A methionine sat in the middle of this binding site, on a strand between a proline-bearing loop and a pair of lysines. It belonged to a putative tail fiber protein from Blautia with a gp53-like C-terminal domain, and the sequence here may cover just one domain. The binder was a 115-residue nanobody. Every structure and binding outcome below is a prediction, with no affinity measurement behind it.

Target: MAIQTGRVTITPKPNEPTMKKVTFPKPFKSQPGVVMTVISSVPGTNVLGIGTSNNTKDGFEAYVTRINDTETIMVWVAIGPM

Starting nanobody: QVQLQESGGGLVQPGGSLRLSCAASGSSFSDYWMGWYRQPPGKQREWVATITTNSLEMYADSVKGRFAISRDNAKNTVYLQMNDLKPEDTAVYYCNARENDDRSWGQGTQVTVSS

This is the structural model for those sequences.
């Protein structure tokens, strides 16, 4: 099992999901597990939700829904075979 | 660039149903998050529903349980099935394609819910 990690920064559109594609520095052999959380100098009180979609060996789609357009930094960790 | 064309709008009575379609032309439809937005008379455009590249569905609270978004990547088409329509659903409905910061919009189709 290998671990890859990184950050993704999204400037949201208010009150709708805003996405950004993340490509792993190195592809996994098969679909990894991905976890993600918000890290930001701005309080998280305006974050309605975060998530990932389409997790594959090559990457995933990060998204956030926020009530405002404040830049949101998220850290992710992926674990899978290489 | 993807180009989008909506269809299926019209006049319907409260409680009725409509199915909107959005045909995409251009490359890479399967790489986009597809969505529906609407602009009610005299109001700002608002998000309605999104379907991700692997068909995860997300809905605004106001339409949950009544509207269903779907996509057919073989036909480069996204759909919005609208059931139990209410007068407040009256709006111009816009299709949207998104990849990161790139957005493409259709020209819109009018939906009117009235007695």
């Amino acid at each position: 099992m290998a671990i890859q990690t990184g950050r993704v920064t999204i400037t949201p559109k208010p009150n709708e999901p805003t996405m950004k594609k993340v490509t792993f520095p190195k592809p996994f052999k098969s679909q990894p597990g991905v976890v993600m959380t918000v890290i930001s100098s701005v309080p998280g009180t305006n974050v309605l939700g975060i998530g990932t979609s389409n997790n594959t060996k090559d990457g995933f789609e990060a998204y956030v829904t926020r009530i405002n357009d404040t830049e949101t930094i998220m850290v992710w960790v992926a674990i899978g075979p290489m | 660039q993807v180009q989008l064309q909506e269809s299926g709008g019209g006049l319907v009575q409260p409680g009725g149903s409509l199915r909107l379609s959005c045909a995409a032309s251009g490359s890479s439809f399967s790489d986009y998050w597809m969505g529906w937005y609407r602009q009610p008379p005299g109001k700002q455009r608002e998000w309605v529903a999104t379907i991700t590249t692997n068909s995860l569905e997300m809905y605004a609270d106001s339409v949950k349980g009544r509207f269903a978004i779907s996509r057919d990547n073989a036909k480069n088409t996204v759909y919005l099935q609208m059931n139990d329509l209410k007068p407040e659903d009256t709006a111009v409905y816009y299709c949207n394609a998104r990849e990161n910061d790139d957005r493409s919009w259709g020209q819109g189709t009018q939906v009117t819910v009235s007695s």

Residues are numbered sequentially along each chain, without an antibody numbering scheme. That methionine, target M19, lay against the nanobody's W33, which also reached target E61 and Y63. Framework residues Y37 and W47 met the target loop around E16 and P17, CDR2 faced target S53 and N54, and CDR3 ran along target T18 to K21. At each step, a script made swaps in the template, the best design up to then.

## Step 1: T53V/L56P

These CDR2 swaps sharply decreased predicted affinity. Binder T53 had hydrogen-bonded to target N54 and E61, and valine, similar in shape but lacking the hydroxyl, only rested against them. Proline gave up leucine's contact with target Y63, while neighboring bonds to target S53 disappeared. Either the missing hydroxyl or a stiffened loop could have been responsible.

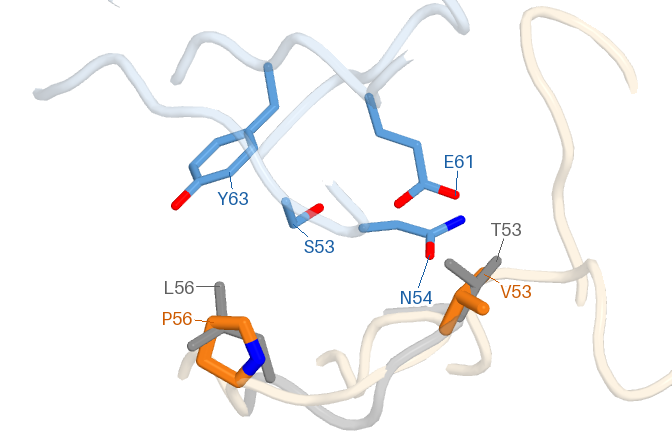
T53V/L56P beside target S53, N54, E61 and Y63, with old side chains gray, new ones orange and target residues blue. Throughout, dashed lines are the polar contacts of just the one model drawn; the text follows the consensus of the predictions, so the two can differ.

## Step 2: W33M/N54A

W33M in CDR1 with N54A in CDR2 made a far poorer predicted binder. The tryptophan had covered target M19 and Y63 and hydrogen-bonded to E61, while the asparagine had bonded to target S53. Neither new side chain could supply such bonds, but the variant could not be placed reliably, so its contacts were unknown.

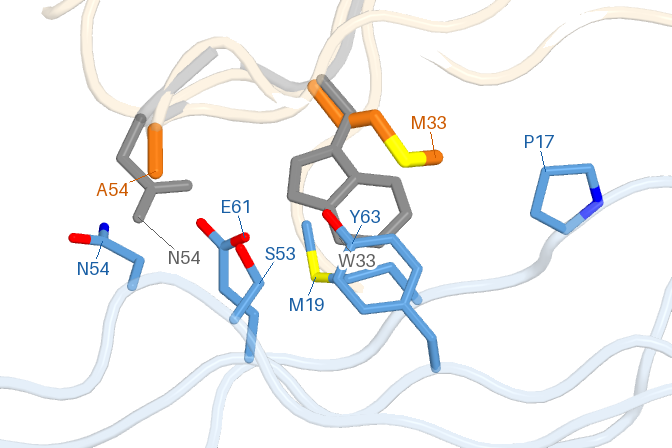
W33M/N54A with target M19, S53, N54, E61 and Y63.

## Step 3: T50Y/R98Q

T50Y in CDR2 and R98Q in CDR3 were together expected to enhance affinity. Threonine had only grazed target P17, whereas tyrosine lay against it, a common pairing of aromatic ring and proline. Glutamine kept arginine's contacts with target T18 and M19 and added hydrogen bonds to the P17 and M19 backbone.

Nearby, binder N100 and D101 formed backbone bonds with target M19, and D101 gained a salt bridge to target K20. Either swap may have helped CDR3 settle along the strand, and both entered the template.

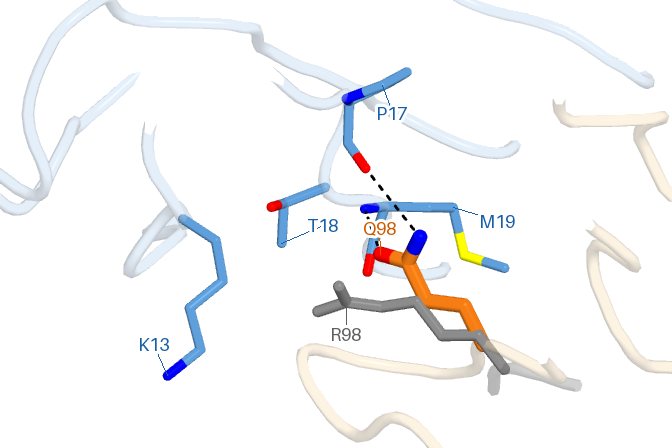
R98Q with target K13, P17, T18 and M19.

## Step 4: L56F

Predicted affinity was essentially unchanged by L56F. In this template, the CDR2 leucine only brushed target S53 and Y63, and phenylalanine found no lasting contact. With apparently little for a larger hydrophobic group to grip, leucine stayed.

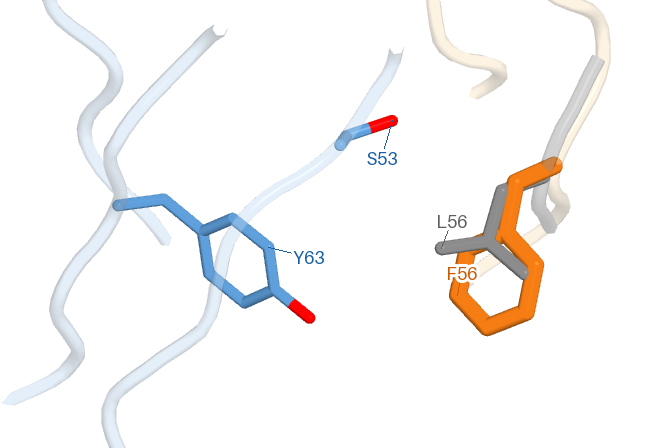
L56F with target S53 and Y63.

## Step 5: D101L/R103D

This CDR3 pair was expected to reduce affinity greatly. Leucine touched target K20 but lost aspartate's salt bridge to it and the backbone bond with M19. Binder R103 had formed a salt bridge with target E16 and hydrogen bonds to T18 and the P17 backbone. Aspartate traded these for a salt bridge to target K13, probably poor compensation for such a network.

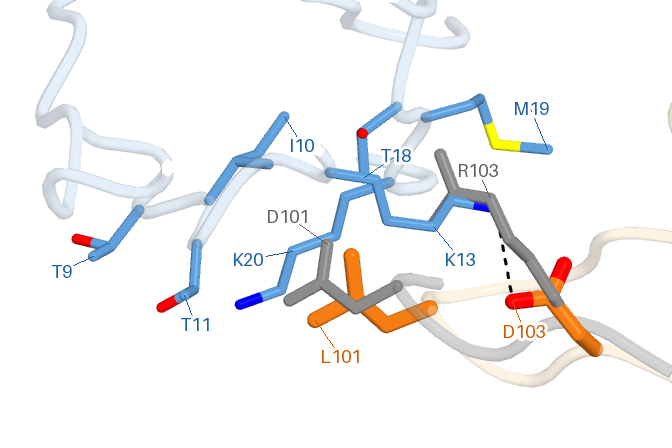
D101L/R103D with target T11, K13, T18, M19 and K20.

## Step 6: D31E/Y50L

With D31E in CDR1 and Y50L in CDR2, predicted affinity decreased. Locally, little looked amiss: glutamate kept the backbone hydrogen bond to target K21 and added a salt bridge, and leucine still met target P17. However, CDR3 lost its backbone pairing with target M19 and its salt bridge to K20, which suggested an indirect cost.

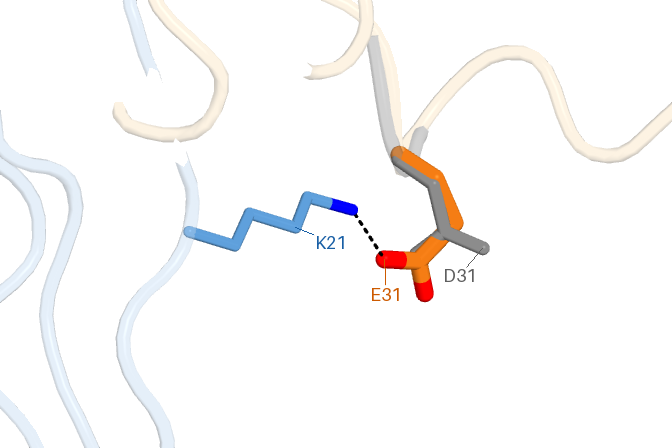
D31E beside target K21.

## Step 7: D101Q

On its own, D101Q produced a better predicted binder and became part of the template. The CDR3 glutamine gave up the salt bridge to target K20 but kept the backbone bond with M19, nestled against I10, T18 and K20, and hydrogen-bonded to the T11 backbone. Reaching the neighboring strand with a longer, neutral side chain seemed to outweigh both the lost charge pair and the loss of binder N100's bond to target M19.

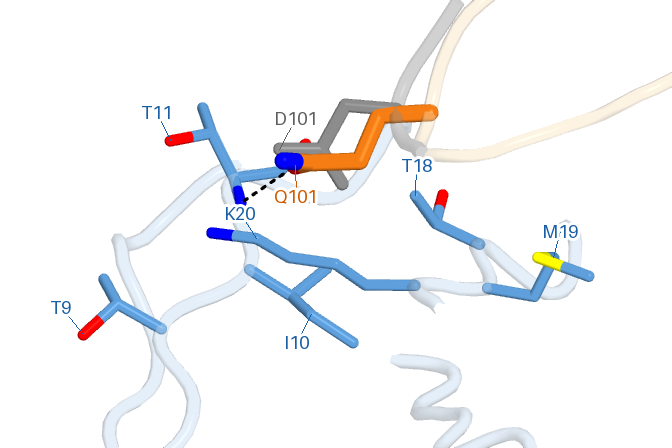
D101Q among target I10, T11, T18, M19 and K20.

## Step 8: E99K/N100L

Predicted affinity decreased steeply with E99K/N100L in CDR3. Binder E99 had formed a salt bridge with target K21, and N100 had hydrogen-bonded to that lysine's backbone. No dependable model of the new complex emerged, though putting a positive charge by K21 and removing a polar partner were both plausible causes.

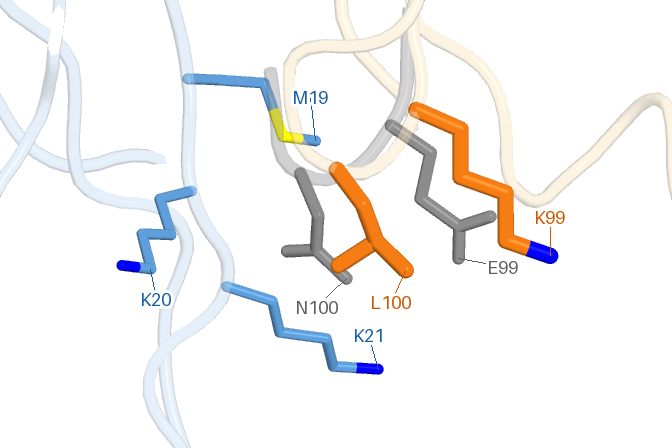
E99K/N100L with target M19, K20 and K21.

## Step 9: W33Y/T52Q

The W33Y/T52Q variant was a much poorer predicted binder. Tyrosine kept an aromatic ring in CDR1 but changed the shape and donor position that had served target M19, Y63 and E61. In CDR2, glutamine replaced a compact threonine bonded to target S53. The binding arrangement was too uncertain to show what went amiss.

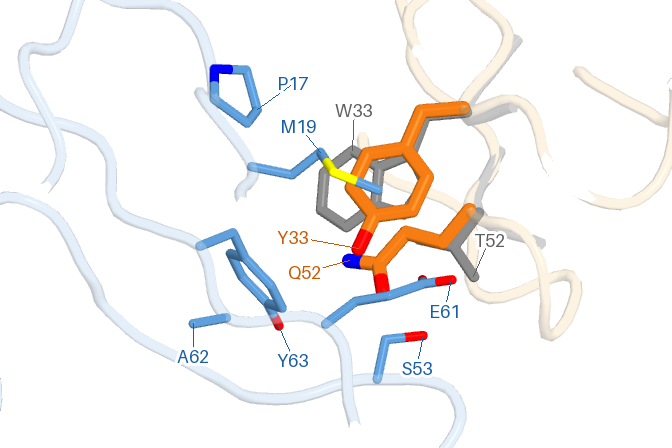
W33Y/T52Q laid onto the earlier design's pose, with target M19, S53, E61 and Y63.

## Step 10: L56M/Q98A

Combining L56M with Q98A was expected to reduce affinity. The CDR2 methionine gained contact with target Y63, but the CDR3 alanine lost glutamine's bonds to the target P17 and M19 backbone and scarcely reached M19. Binder Q101 also slipped off target K20. Trimming position 98 looked the likelier cause.

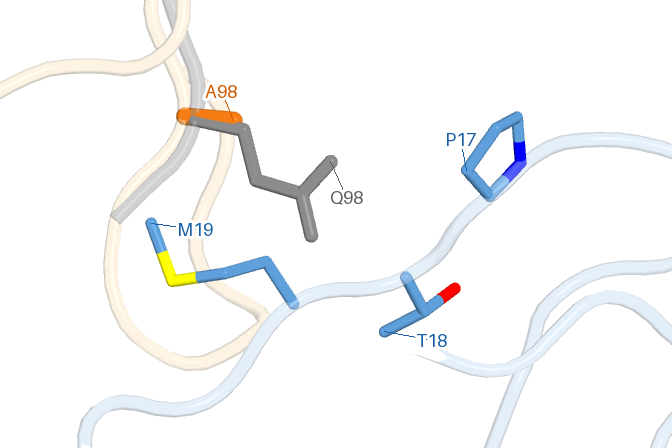
Q98A with target P17, T18 and M19.

## Step 11: N54D/L56Q

Predicted affinity increased with N54D/L56Q, and both CDR2 swaps were carried forward. Aspartate replaced asparagine's hydrogen bond to target S53 with one to the target N54 backbone and sat against both residues. Yet it also lay near the like charge of target E61, binder T52 lost its bond to S53, and Q56 made no persistent contact. The contacts did not clearly explain the gain.

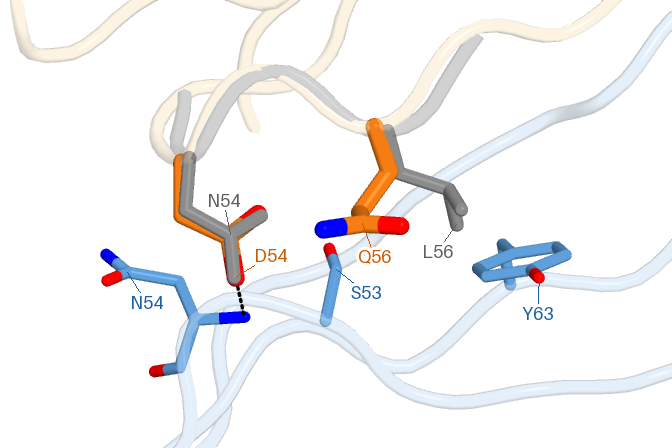
N54D/L56Q with target S53, N54 and Y63.

## Step 12: D54T/R103V

A far poorer predicted binder resulted from D54T/R103V. In CDR2, threonine still touched target N54 but lost the bond to its backbone. In CDR3, valine only skimmed target K13 and abandoned arginine's links to E16, P17 and T18. As in step 5, a long, positively charged donor appeared hard to replace, though again it was not changed alone.

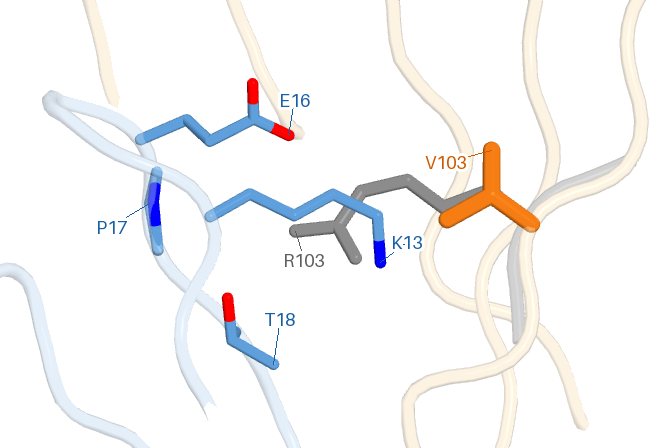
R103V with target K13, E16, P17 and T18.

## Step 13: W33M/D54Y

These swaps in CDR1 and CDR2 were expected to reduce affinity substantially. Methionine preserved tryptophan's contacts with target M19 and Y63 but could not donate its hydrogen bond to E61. Tyrosine touched target N54 without bonding to its backbone. Nonpolar contact alone seemed insufficient here.

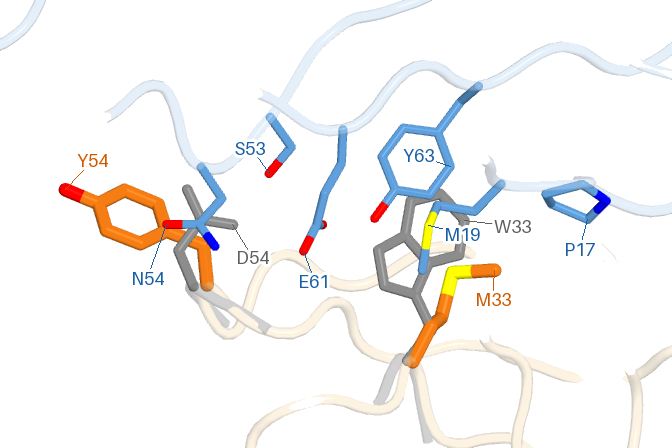
W33M/D54Y with target M19, S53, N54, E61 and Y63.

## Step 14: T53H/Q101H

Histidines from T53H and Q101H brought a large decrease in predicted affinity. In CDR2, H53 lost threonine's bonds to target N54 and E61 and hardly reached N54. In CDR3, H101 retained only the backbone bond with target M19. The rings may have fitted poorly where the earlier side chains had sat snugly.

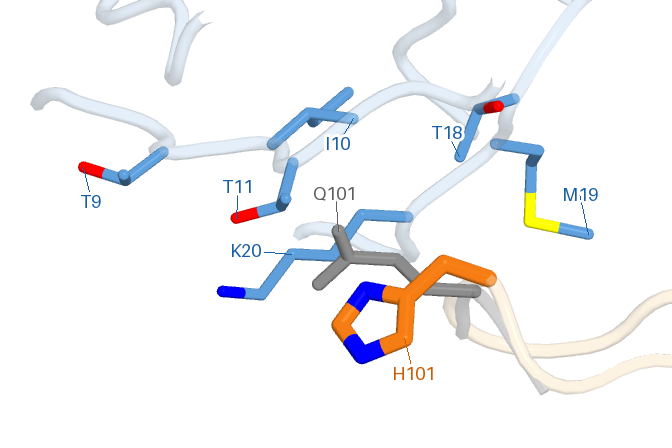
Q101H with target I10, T11, T18, M19 and K20.

## Step 15: W33P

W33P alone made a much poorer predicted binder. Proline still met target M19 but lost Y63 and the hydrogen bond to E61, and new CDR2 contacts did not make up the difference. This isolated position 33 as important, although proline might have disturbed the backbone as well as removing the indole ring.

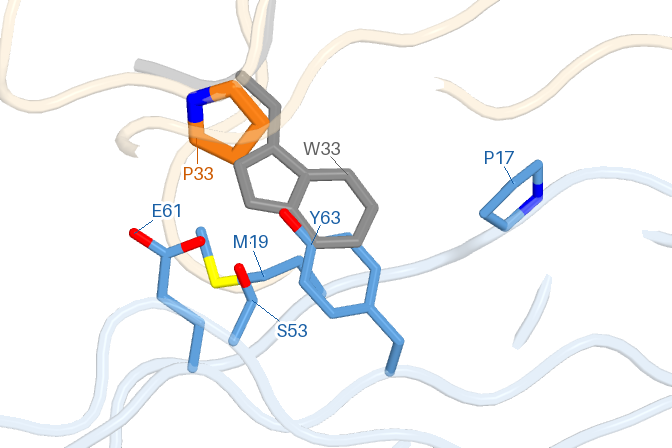
W33P with target P17, M19, E61 and Y63.

## Step 16: N100D/Q101D

Adding negative charge to CDR3 through N100D/Q101D decreased predicted affinity. Both aspartates kept their bonds to the target backbone, but neither formed a salt bridge with the nearby lysines. D100 no longer rested against target K21, and D101 lost glutamine's contacts with I10, T11, T18 and K20. In line with step 7, fit seemed to matter more than charge.

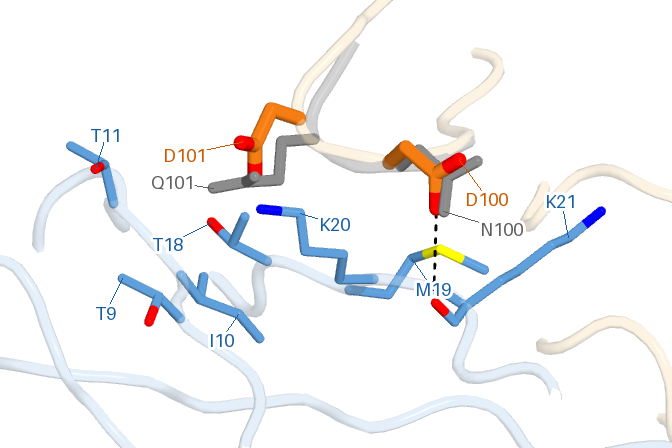
N100D/Q101D with target I10, T11, T18, K20 and K21.

## Step 17: T52P/N100S

The T52P/N100S pair was expected to reduce affinity severely. The CDR3 serine kept the bond to the target K21 backbone and leaned toward K20, while the CDR2 proline still touched target S53. Next door, however, binder T53 lost its hold on target N54 and E61, suggesting that proline had reshaped the loop.

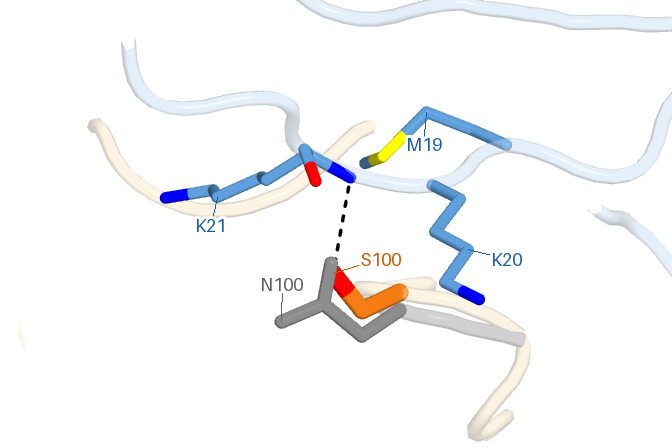
N100S with target M19, K20 and K21.

## Step 18: Q101H

Tried alone, Q101H gave a poorer predicted binder. Histidine reproduced glutamine's contacts, including the bonds to target T11 and M19, so these did not explain the decline. The drop was smaller than in step 14, hinting that T53H had added a cost of its own.

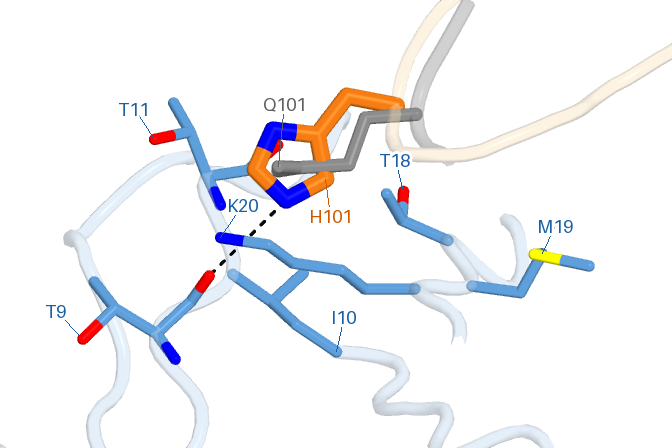
Q101H among target I10, T11, T18, M19 and K20.

## Step 19: D31N

D31N left predicted affinity about where it was. The CDR1 asparagine kept the backbone hydrogen bond to target K21, so the charge at this position appeared dispensable. The template kept its aspartate.

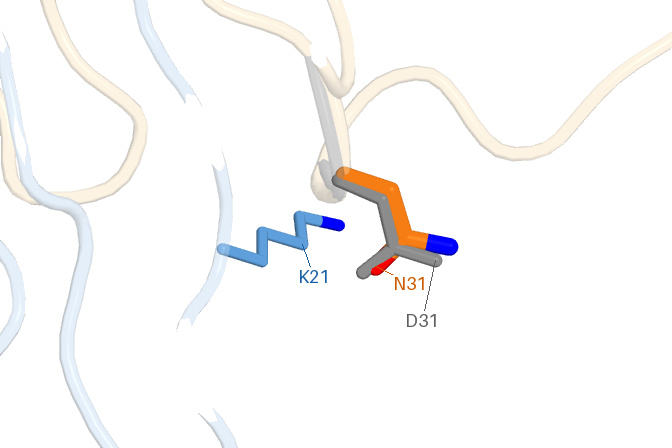
D31N beside target K21.

## What the target wants

The best design came from step 11 and carried T50Y/N54D/L56Q/R98Q/D101Q. It was a far better predicted binder than the starting nanobody, with a confidently modelled interface.

Final nanobody: QVQLQESGGGLVQPGGSLRLSCAASGSSFSDYWMGWYRQPPGKQREWVAYITTDSQEMYADSVKGRFAISRDNAKNTVYLQMNDLKPEDTAVYYCNAQENQDRSWGQGTQVTVSS

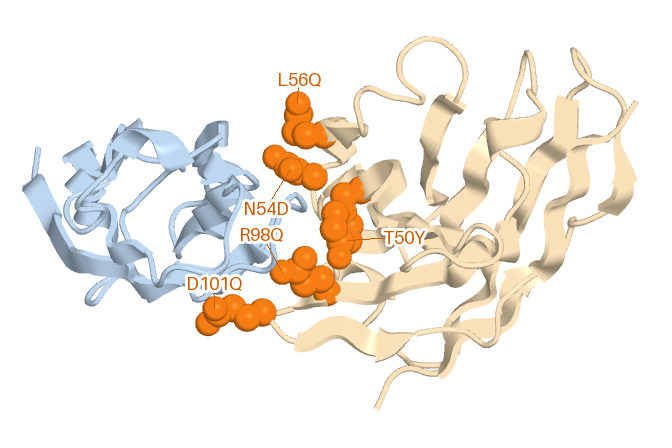
The final complex, with the target pale blue, the binder pale orange and side chains that differ from the start as orange spheres.

The predictions favor tryptophan at binder position 33, covering target M19 and Y63 while bonding to E61, and a small hydroxyl-bearing residue at 53 for target N54 and E61. Around target E16 and P17, the favored design used aromatic Y37, W47 and Y50, along with M58. Aspartate at 54 and glutamine at 56 helped as a pair, though 56 had no steady contact, and 31 appeared to contribute through its backbone.

In CDR3, the predictions favor neutral glutamines at 98 and 101 that lie against the target and bond to its backbone, with the clearest evidence at 101. They also favor keeping E99 and N100 at target K21, and R103 at E16, although these were only ever changed alongside other swaps.

The modelled results argue against replacing W33, introducing prolines in CDR2, or exchanging well-placed hydrogen-bonding groups for nonpolar ones. They also caution against adding acids just because the target offers lysines, since variants with new salt bridges fared worse when they lost their hydrogen bonds to the target's backbone.